Engineer: The target is an HK97 gp10 family phage protein from Clostridiaceae, possibly just one domain of it: MASEDGFDLRELDNFQKKLLQKAQKEFPRETYRFLRKAGSKGRTHVARKSRSIVKKKSGNYHKGWKRGKAYKKRSNDAYEVQIRNSAPHAHLIEYGHRQVTKDGREVGFVEGKHVLEKGIKEFQSEYFDMVEDWLDEMLDKGL

The starting binder is an antibody Fv: VH: QVQLQQSGPELVRPGASVKMSCKASGYTLTGSLIHWVKQRPGQALEWIGMIYFDLGVPTLNQKFRGKATLNVDKSSNTAYMQLSSLTSEDSAVYYCARESGVIKYWGQGTTLTVSS VL: DIQMTQSPASLSASVGETVTITCRASENINNRFTWYQQKQGKSPQLLVYNANNLGEGVPSRFSGSGSGTQFSLKINSLQPEDFGGYFCQHRSLTSYTFGGGTKLEVK

Backbone model:
């Protein structure tokens, strides 16, 4: 999967970022629970988007959308959850591929459909709403 | 008994700056969001911004960026708002309010009059 | 930015009457919605939070309802102390928006 298959938090303002960092430090169990919930909603959205973009030739692609495990990055202490497709040809659909003849000669290129990228971008506003709701809950818990 | 006490009324000239205070007695502002709200005579409430008391990190209504600056002093349990480059449009009552889950406690308001 | 359209702007009623004030949000805000009462010359006072929860000490003749984009405050059997200003508010961590207010006056 591409390095851009998570949610982009650069659009949070400094206030939200500081609150989020404090909440993640003080409430680690709630942080993982939130990420699992958000990742599952994101996966559902991407799966729905994929059916509007990719015509079905095999059910394996459309059934292949998974929420990864939520984890904490050691390099910067960021919490992440991934959305991925486990189907064997998912990367070819996402990023495109070259067409070759039986003798190995390249004769063309099939453009990628960027289903994951498009789905993540569409979900991003809902994700920000979820982050705001979650931070309000953490303030109620004594953040 | 438990109240937010705001600083007294201010009469200032155009172009000046003013700094208002909002202090709690009987409890700590730790764990609170402190809001600032403007109300001109006969008009609706207008949200200026808020500051998370524990970290001193503010966020402002975009309309008030460059006009208002929010700060806290944890040692005195006080929040501050500074308004700069004052004009007659800044004449209003200014409230502070405390949020901890819900906005429940409001200060009594500080009246600002900008007059030449 | 979310806009809150409050109506009516003013309302005349007699003691004992039942009145309803409304607010409409420009987009779905779920239940992140609050009613305040403000007497002339005084600071606002919490009335209803999360759309339908009464604040502490608020008389039961007040009730809030609605979710999403449409919200109402109902005051049953008005008392003399109920006349004054009423404001709705949407809140989020990045932005707080007040409605334009309703002046409730004795007829």
């Amino acid at each position: 999967m591409a390095s851009e298959d998570g949610f982009d938090l650069r659009e949070l303002d400094n206030f939200q970022k500081k609150l989020l960092q404090k909440a993640q430090k003080e409430f680690p169990r709630e942080t993982y629970r939130f990420l699992r919930k958000a990742g599952s909603k994101g996966r559902t959205h991407v799966a729905r988007k994929s059916r509007s973009i990719v015509k079905k030739k095999s059910g394996n692609y459309h059934k292949g959308w998974k929420r990864g495990k939520a984890y904490k990055k050691r390099s910067n202490d960021a919490y992440e959850v991934q959305i991925r497709n486990s189907a064997p040809h998912a990367h070819l659909i996402e990023y495109g591929h070259r067409q070759v003849t039986k003798d190995g000669r390249e004769v063309g290129f099939v453009e990628g459909k960027h289903v994951l990228e498009k789905g993540i971008k569409e979900f991003q506003s809902e994700y920000f709403d979820m982050v705001e709701d979650w931070l309000d809950e953490m303030l109620d818990k004594g953040l | 008994q438990v109240q937010l006490q705001q600083s007294g009324p201010e009469l200032v000239r155009p172009g000046a700056s003013v700094k208002m205070s909002c202090k709690a007695s009987g409890y700590t502002l730790t764990g609170s969001l402190i809001h600032w709200v403007k109300q001109r005579p006969g008009q609706a409430l207008e949200w200026i911004g808020m500051i998370y008391f524990d970290l001193g990190v503010p966020t402002l209504n975009q309309k008030f960026r460059g006009k208002a600056t929010l700060n806290v002093d944890k040692s005195s349990n006080t929040a501050y708002m500074q308004l700069s480059s004052l004009t007659s449009e800044d004449s209003a009552v200014y409230y502070c309010a405390r949020e901890s889950g819900v906005i429940k406690y409001w200060g009594q308001g500080t009246t600002l009059t900008v007059s030449s | 930015d979310i806009q809150m359209t409050q109506s009516p702007a003013s309302l005349s009623a007699s003691v004992g009457e039942t009145v309803t004030i409304t607010c409409r949000a420009s987009e779905n805000i779920n239940n992140r919605f609050t009613w305040y009462q403000q007497k002339q010359g005084k600071s606002p006072q919490l009335l209803v939070y999360n759309a339908n929860n009464l604040g502490e000490g608020v008389p039961s003749r007040f009730s809030g309802s609605g979710s999403g984009t449409q919200f109402s405050l109902k005051i049953n059997s008005l008392q003399p102390e109920d006349f004054g200003g009423y404001f709705c508010q949407h809140r989020s961590l990045t932005s707080y928006t007040f409605g334009g207010g309703t002046k409730l006056e004795v007829k």

Numbering runs sequentially along each chain, with no antibody scheme. How does this design sit?

Analyst: Both the structures and the binding outcomes here are computed, and nothing is measured. Heavy Leu33, Met50, Val57 and Thr59 gather around target Phe15, while heavy Tyr52 and Leu55 lie against target Lys22. The light chain faces an acidic helix, where its Arg32, Arg91, Leu93 and Thr94 meet the target stretch from Glu132 to Asp136.

Engineer: What happens with heavy D54N and L55G?

Analyst: The pair is predicted to weaken binding. Heavy Asp54 only grazes target Lys22 and Leu143, but heavy Leu55 rests against target Lys18 and Lys22. The variant has no reliable placement. Losing a negative charge and a hydrophobic side chain beside these lysines could each contribute.

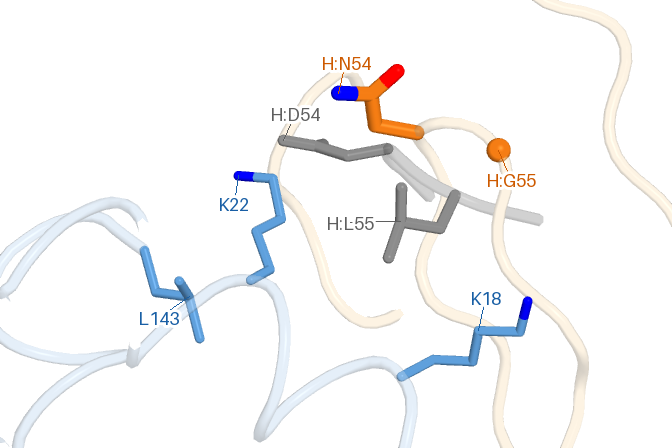
Heavy D54N and L55G overlaid on the earlier pose, with old side chains gray, new ones orange, and target Lys18, Lys22 and Leu143 blue. Here and below, any dashes link polar atoms that lie close in one sampled model; the discussion ignores those that don't recur across predictions.

Engineer: And heavy M50W with P58V?

Analyst: The modelled interface deteriorates sharply. Heavy Met50 sits against target Phe15, which heavy Pro58 merely brushes. Tryptophan may crowd that spot, or valine may alter the backbone, but the variant's position is too uncertain to tell.

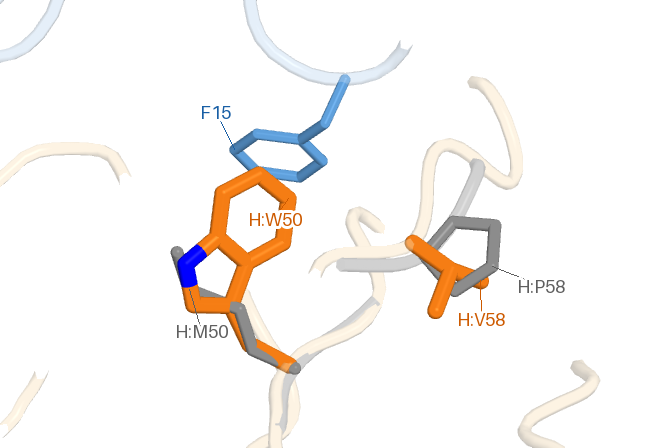
Heavy M50W and P58V overlaid on the earlier pose beside target Phe15.

Engineer: What about heavy L55D with light T94K?

Analyst: That variant is predicted to bind far worse, and it cannot be placed with confidence. It removes the leucine lying along target Lys18 and Lys22, and the threonine that hydrogen-bonds to target Glu132. Both new charges look complementary, which suggests that charge matching alone is insufficient, though neither substitution can be blamed separately.

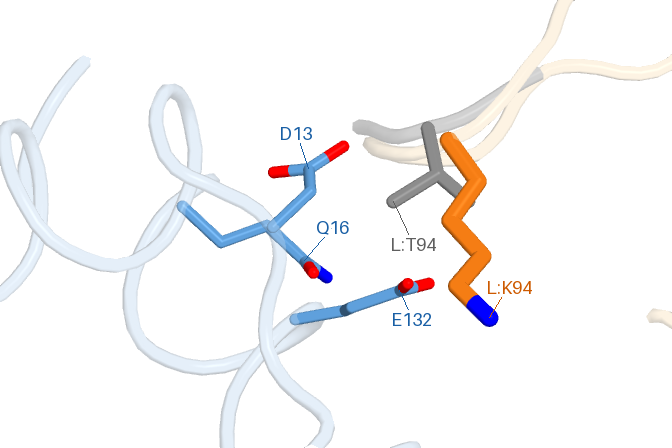
Light T94K overlaid on the earlier pose near target Asp13, Gln16 and Glu132.

Engineer: How does light T94F fare?

Analyst: Predicted binding is about unchanged, so the starting design remains the current lead. Phenylalanine gives up the hydrogen bond but leans on target Gln16 and Glu132. Light Arg32 gains a salt bridge to Glu132 and light Leu93 a backbone hydrogen bond to it, while heavy Tyr52 loses its hydrogen bond to target Lys22. The gains and losses may cancel.

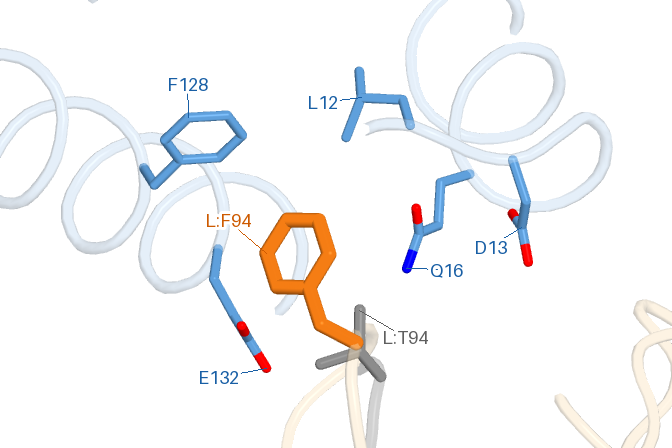
Light T94F among target Leu12, Asp13, Gln16, Phe128 and Glu132.

Engineer: What do heavy L33I and Y52W do?

Analyst: The predicted effect is strongly negative. Heavy Leu33 contacts target Phe15 and Leu139. Heavy Tyr52 lies against target Leu19 and Lys22, and hydrogen-bonds to Lys22 and the Leu143 backbone. No dependable arrangement emerges for the variant. Altered branching or a larger ring without the hydroxyl might spoil the fit.

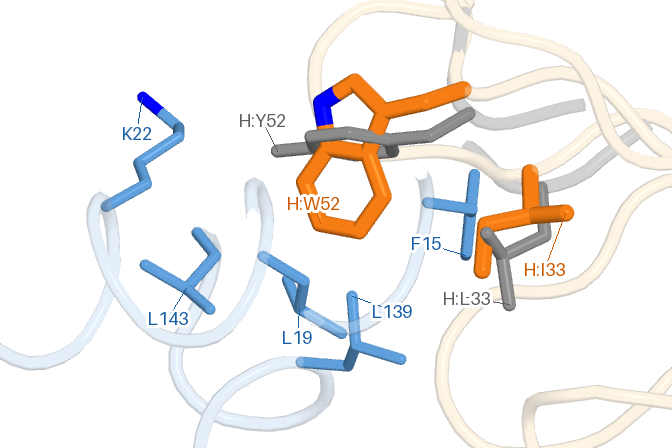
Heavy L33I and Y52W with target Phe15, Leu19, Lys22, Leu139 and Leu143.

Engineer: What comes of heavy G31E with light R91G?

Analyst: The modelled interface fares about the same, so neither substitution is kept. Heavy Gly31 scarcely reaches target Leu143, whereas glutamate rests against it. Light Arg91 forms a salt bridge with target Asp136, while glycine there makes no consistent contact. The new packing may offset the lost salt bridge, or both may matter little in this design.

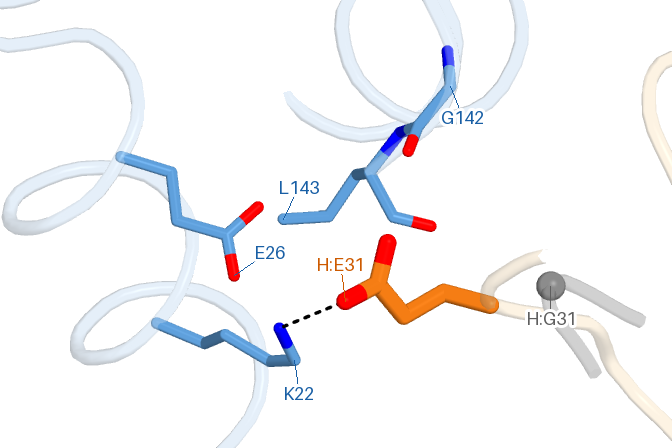
Heavy G31E near target Lys22, Glu26, Gly142 and Leu143.

Engineer: And heavy Y52D by itself?

Analyst: It is predicted to weaken binding greatly, leaving the pose unresolved. Aspartate is much shorter than tyrosine, and this design probably relies on the ring's packing against target Leu19 and Lys22 and on the hydroxyl's reach.

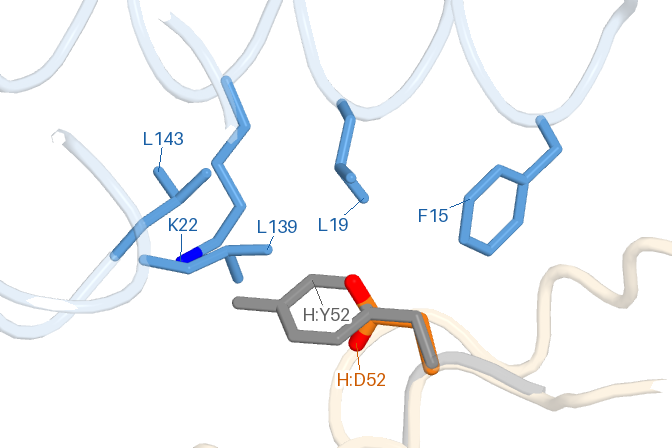
Heavy Y52D overlaid on the earlier pose near target Phe15, Leu19, Lys22, Leu139 and Leu143.

Engineer: What about heavy S100K with light S92R?

Analyst: The modelled interface improves, and this variant becomes the current lead. Light Ser92 hardly reaches target Glu132, whereas arginine forms salt bridges with target Asp129, Glu132 and Asp133. Light Leu93 also gains contact with target Phe15. Heavy position 100 has no consistent contact before or after. A long, positive side chain on the acidic helix is the likelier explanation, although the substitutions come together.

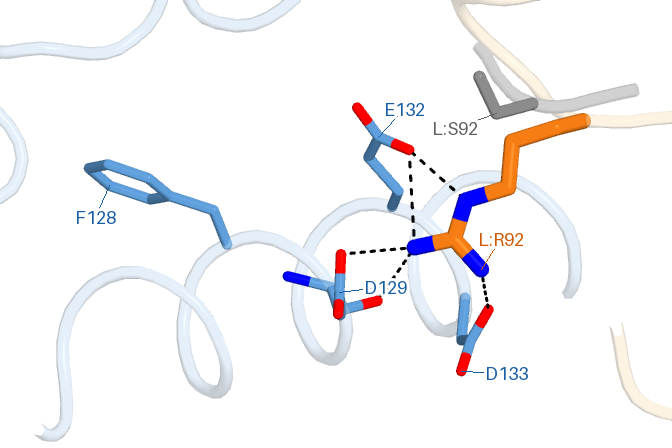
Light S92R beside target Phe128, Asp129, Glu132 and Asp133.

Engineer: How do heavy L33F and G101P compare?

Analyst: They are predicted to weaken binding. Phenylalanine adds target Leu19 to leucine's contacts, and proline meets target Gly142, where glycine only skims Asp140. However, heavy Asp54 loses a salt bridge to target Lys22, heavy Leu55 leaves that lysine, and light Arg92 loses packing against target Glu132. The added bulk may shift the binder off more useful contacts.

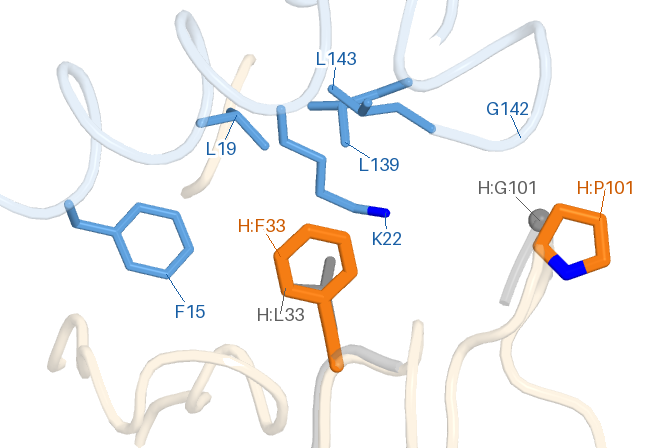
Heavy L33F and G101P, with the old binder overlaid on the new pose, near target Phe15, Leu19, Lys22, Leu139, Gly142 and Leu143.

Engineer: What does light R92G do?

Analyst: The predicted effect is negative. Arginine's salt bridges disappear, as does the hydrogen bond from light Thr94 to target Glu132. This supports a contribution from light Arg92 in the current lead, though glycine may also loosen the loop.

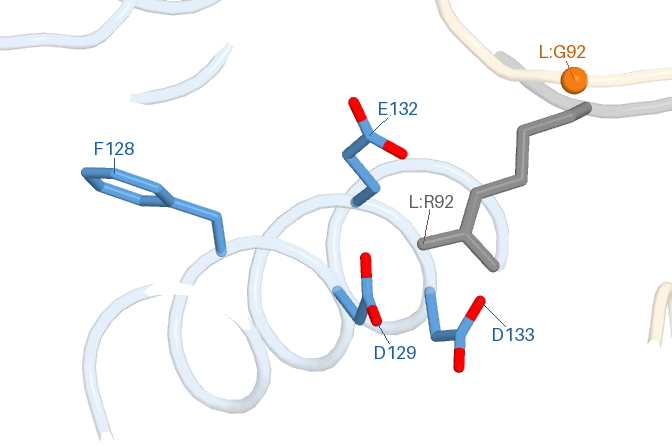
Light R92G with target Phe128, Asp129, Glu132 and Asp133.

Engineer: And light R92K?

Analyst: The modelled interface holds about level, and arginine stays. Lysine keeps the packing against target Glu132 without the salt bridges. A long, positive side chain may therefore matter more than those particular pairings.

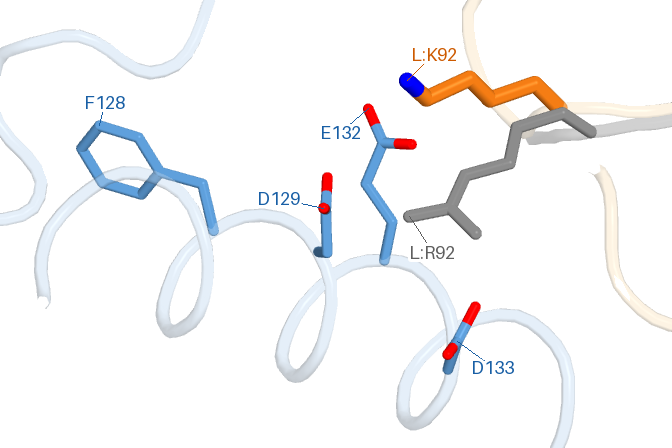
Light R92K near target Phe128, Asp129, Glu132 and Asp133.

Engineer: What happens with light L93H?

Analyst: It is predicted to strengthen binding and joins the current lead. Leucine contacts hydrophobic target Phe15, Leu19 and Leu135. Histidine instead lies against target Asp129, Glu132 and Asp133, hydrogen-bonding to Glu132 and Asp133, with backbone hydrogen bonds to Gln16 and Asp136. Light Thr94 gains hydrogen bonds and light Arg32 a salt bridge to target Asp140, while light Arg92 loses its bridges to Asp129 and Glu132. The polar ring seems to settle the loop into a different network along the acidic helix.

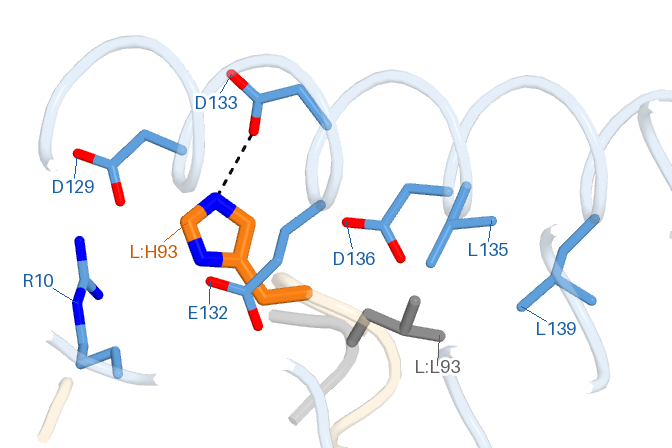
Light L93H among target Arg10, Asp129, Glu132, Asp133, Leu135, Asp136 and Leu139.

Engineer: What about heavy Y52D with light S95R?

Analyst: This variant is predicted to bind better, and both substitutions are kept. Aspartate trades tyrosine's packing and its hydrogen bond to the target Leu143 backbone for a salt bridge with target Lys22. Heavy Thr59 loses its hydrogen bond to target Asp13, and light position 95 makes no lasting contact either way. Since Y52D alone is strongly unfavorable in the starting design, its effect apparently depends on light Arg95 or the intervening substitutions. The contacts do not show which.

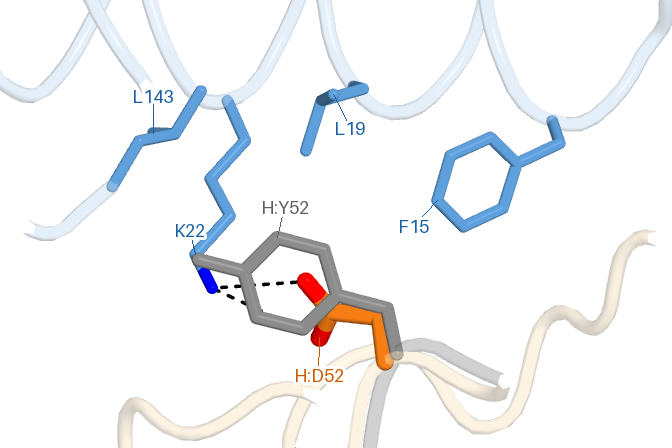
Heavy Y52D beside target Phe15, Leu19, Lys22 and Leu143.

Engineer: And heavy P58W?

Analyst: The predicted effect is roughly neutral, so proline stays. Either residue only brushes target Phe15, suggesting that the larger ring adds little useful surface.

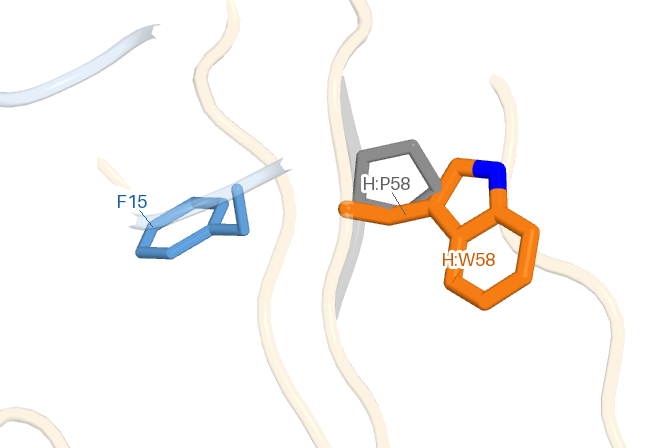
Heavy P58W near target Phe15.

Engineer: Which design comes out best overall?

Analyst: The one with heavy Y52D and S100K and light S92R, L93H and S95R. It is predicted to bind far better than the start, with moderate confidence in its interface: VH: QVQLQQSGPELVRPGASVKMSCKASGYTLTGSLIHWVKQRPGQALEWIGMIDFDLGVPTLNQKFRGKATLNVDKSSNTAYMQLSSLTSEDSAVYYCAREKGVIKYWGQGTTLTVSS VL: DIQMTQSPASLSASVGETVTITCRASENINNRFTWYQQKQGKSPQLLVYNANNLGEGVPSRFSGSGSGTQFSLKINSLQPEDFGGYFCQHRRHTRYTFGGGTKLEVK

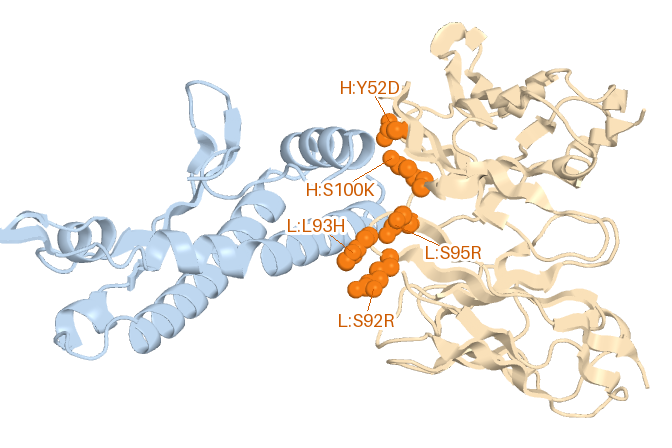
The whole final complex, with the target pale blue, the binder pale orange and the side chains changed from the start as orange spheres.

Engineer: What does this target want from a binder?

Analyst: The predictions favor hydrophobic packing around target Phe15, from heavy Leu33, Met50, Val57 and Thr59. Target Lys18 and Lys22 suit heavy Leu55 alongside them, with heavy Asp52 and Asp54 pairing with Lys22 in the final design, where heavy Lys100 also reaches the target Gly142 backbone. The acidic helix favors positive and hydrogen-bonding partners: light Arg32, Arg91, His93 and Thr94, although positions 91 and 94 tolerate some change in the starting design. Light position 92 favors arginine or lysine over glycine, though it is not among the final design's main contacts.

The predictions discourage the paired substitutions that reshape heavy positions 33 or 50 or remove heavy Leu55. They also warn against trading packing for charge without regard to context, since heavy Asp52 is favored only alongside other substitutions.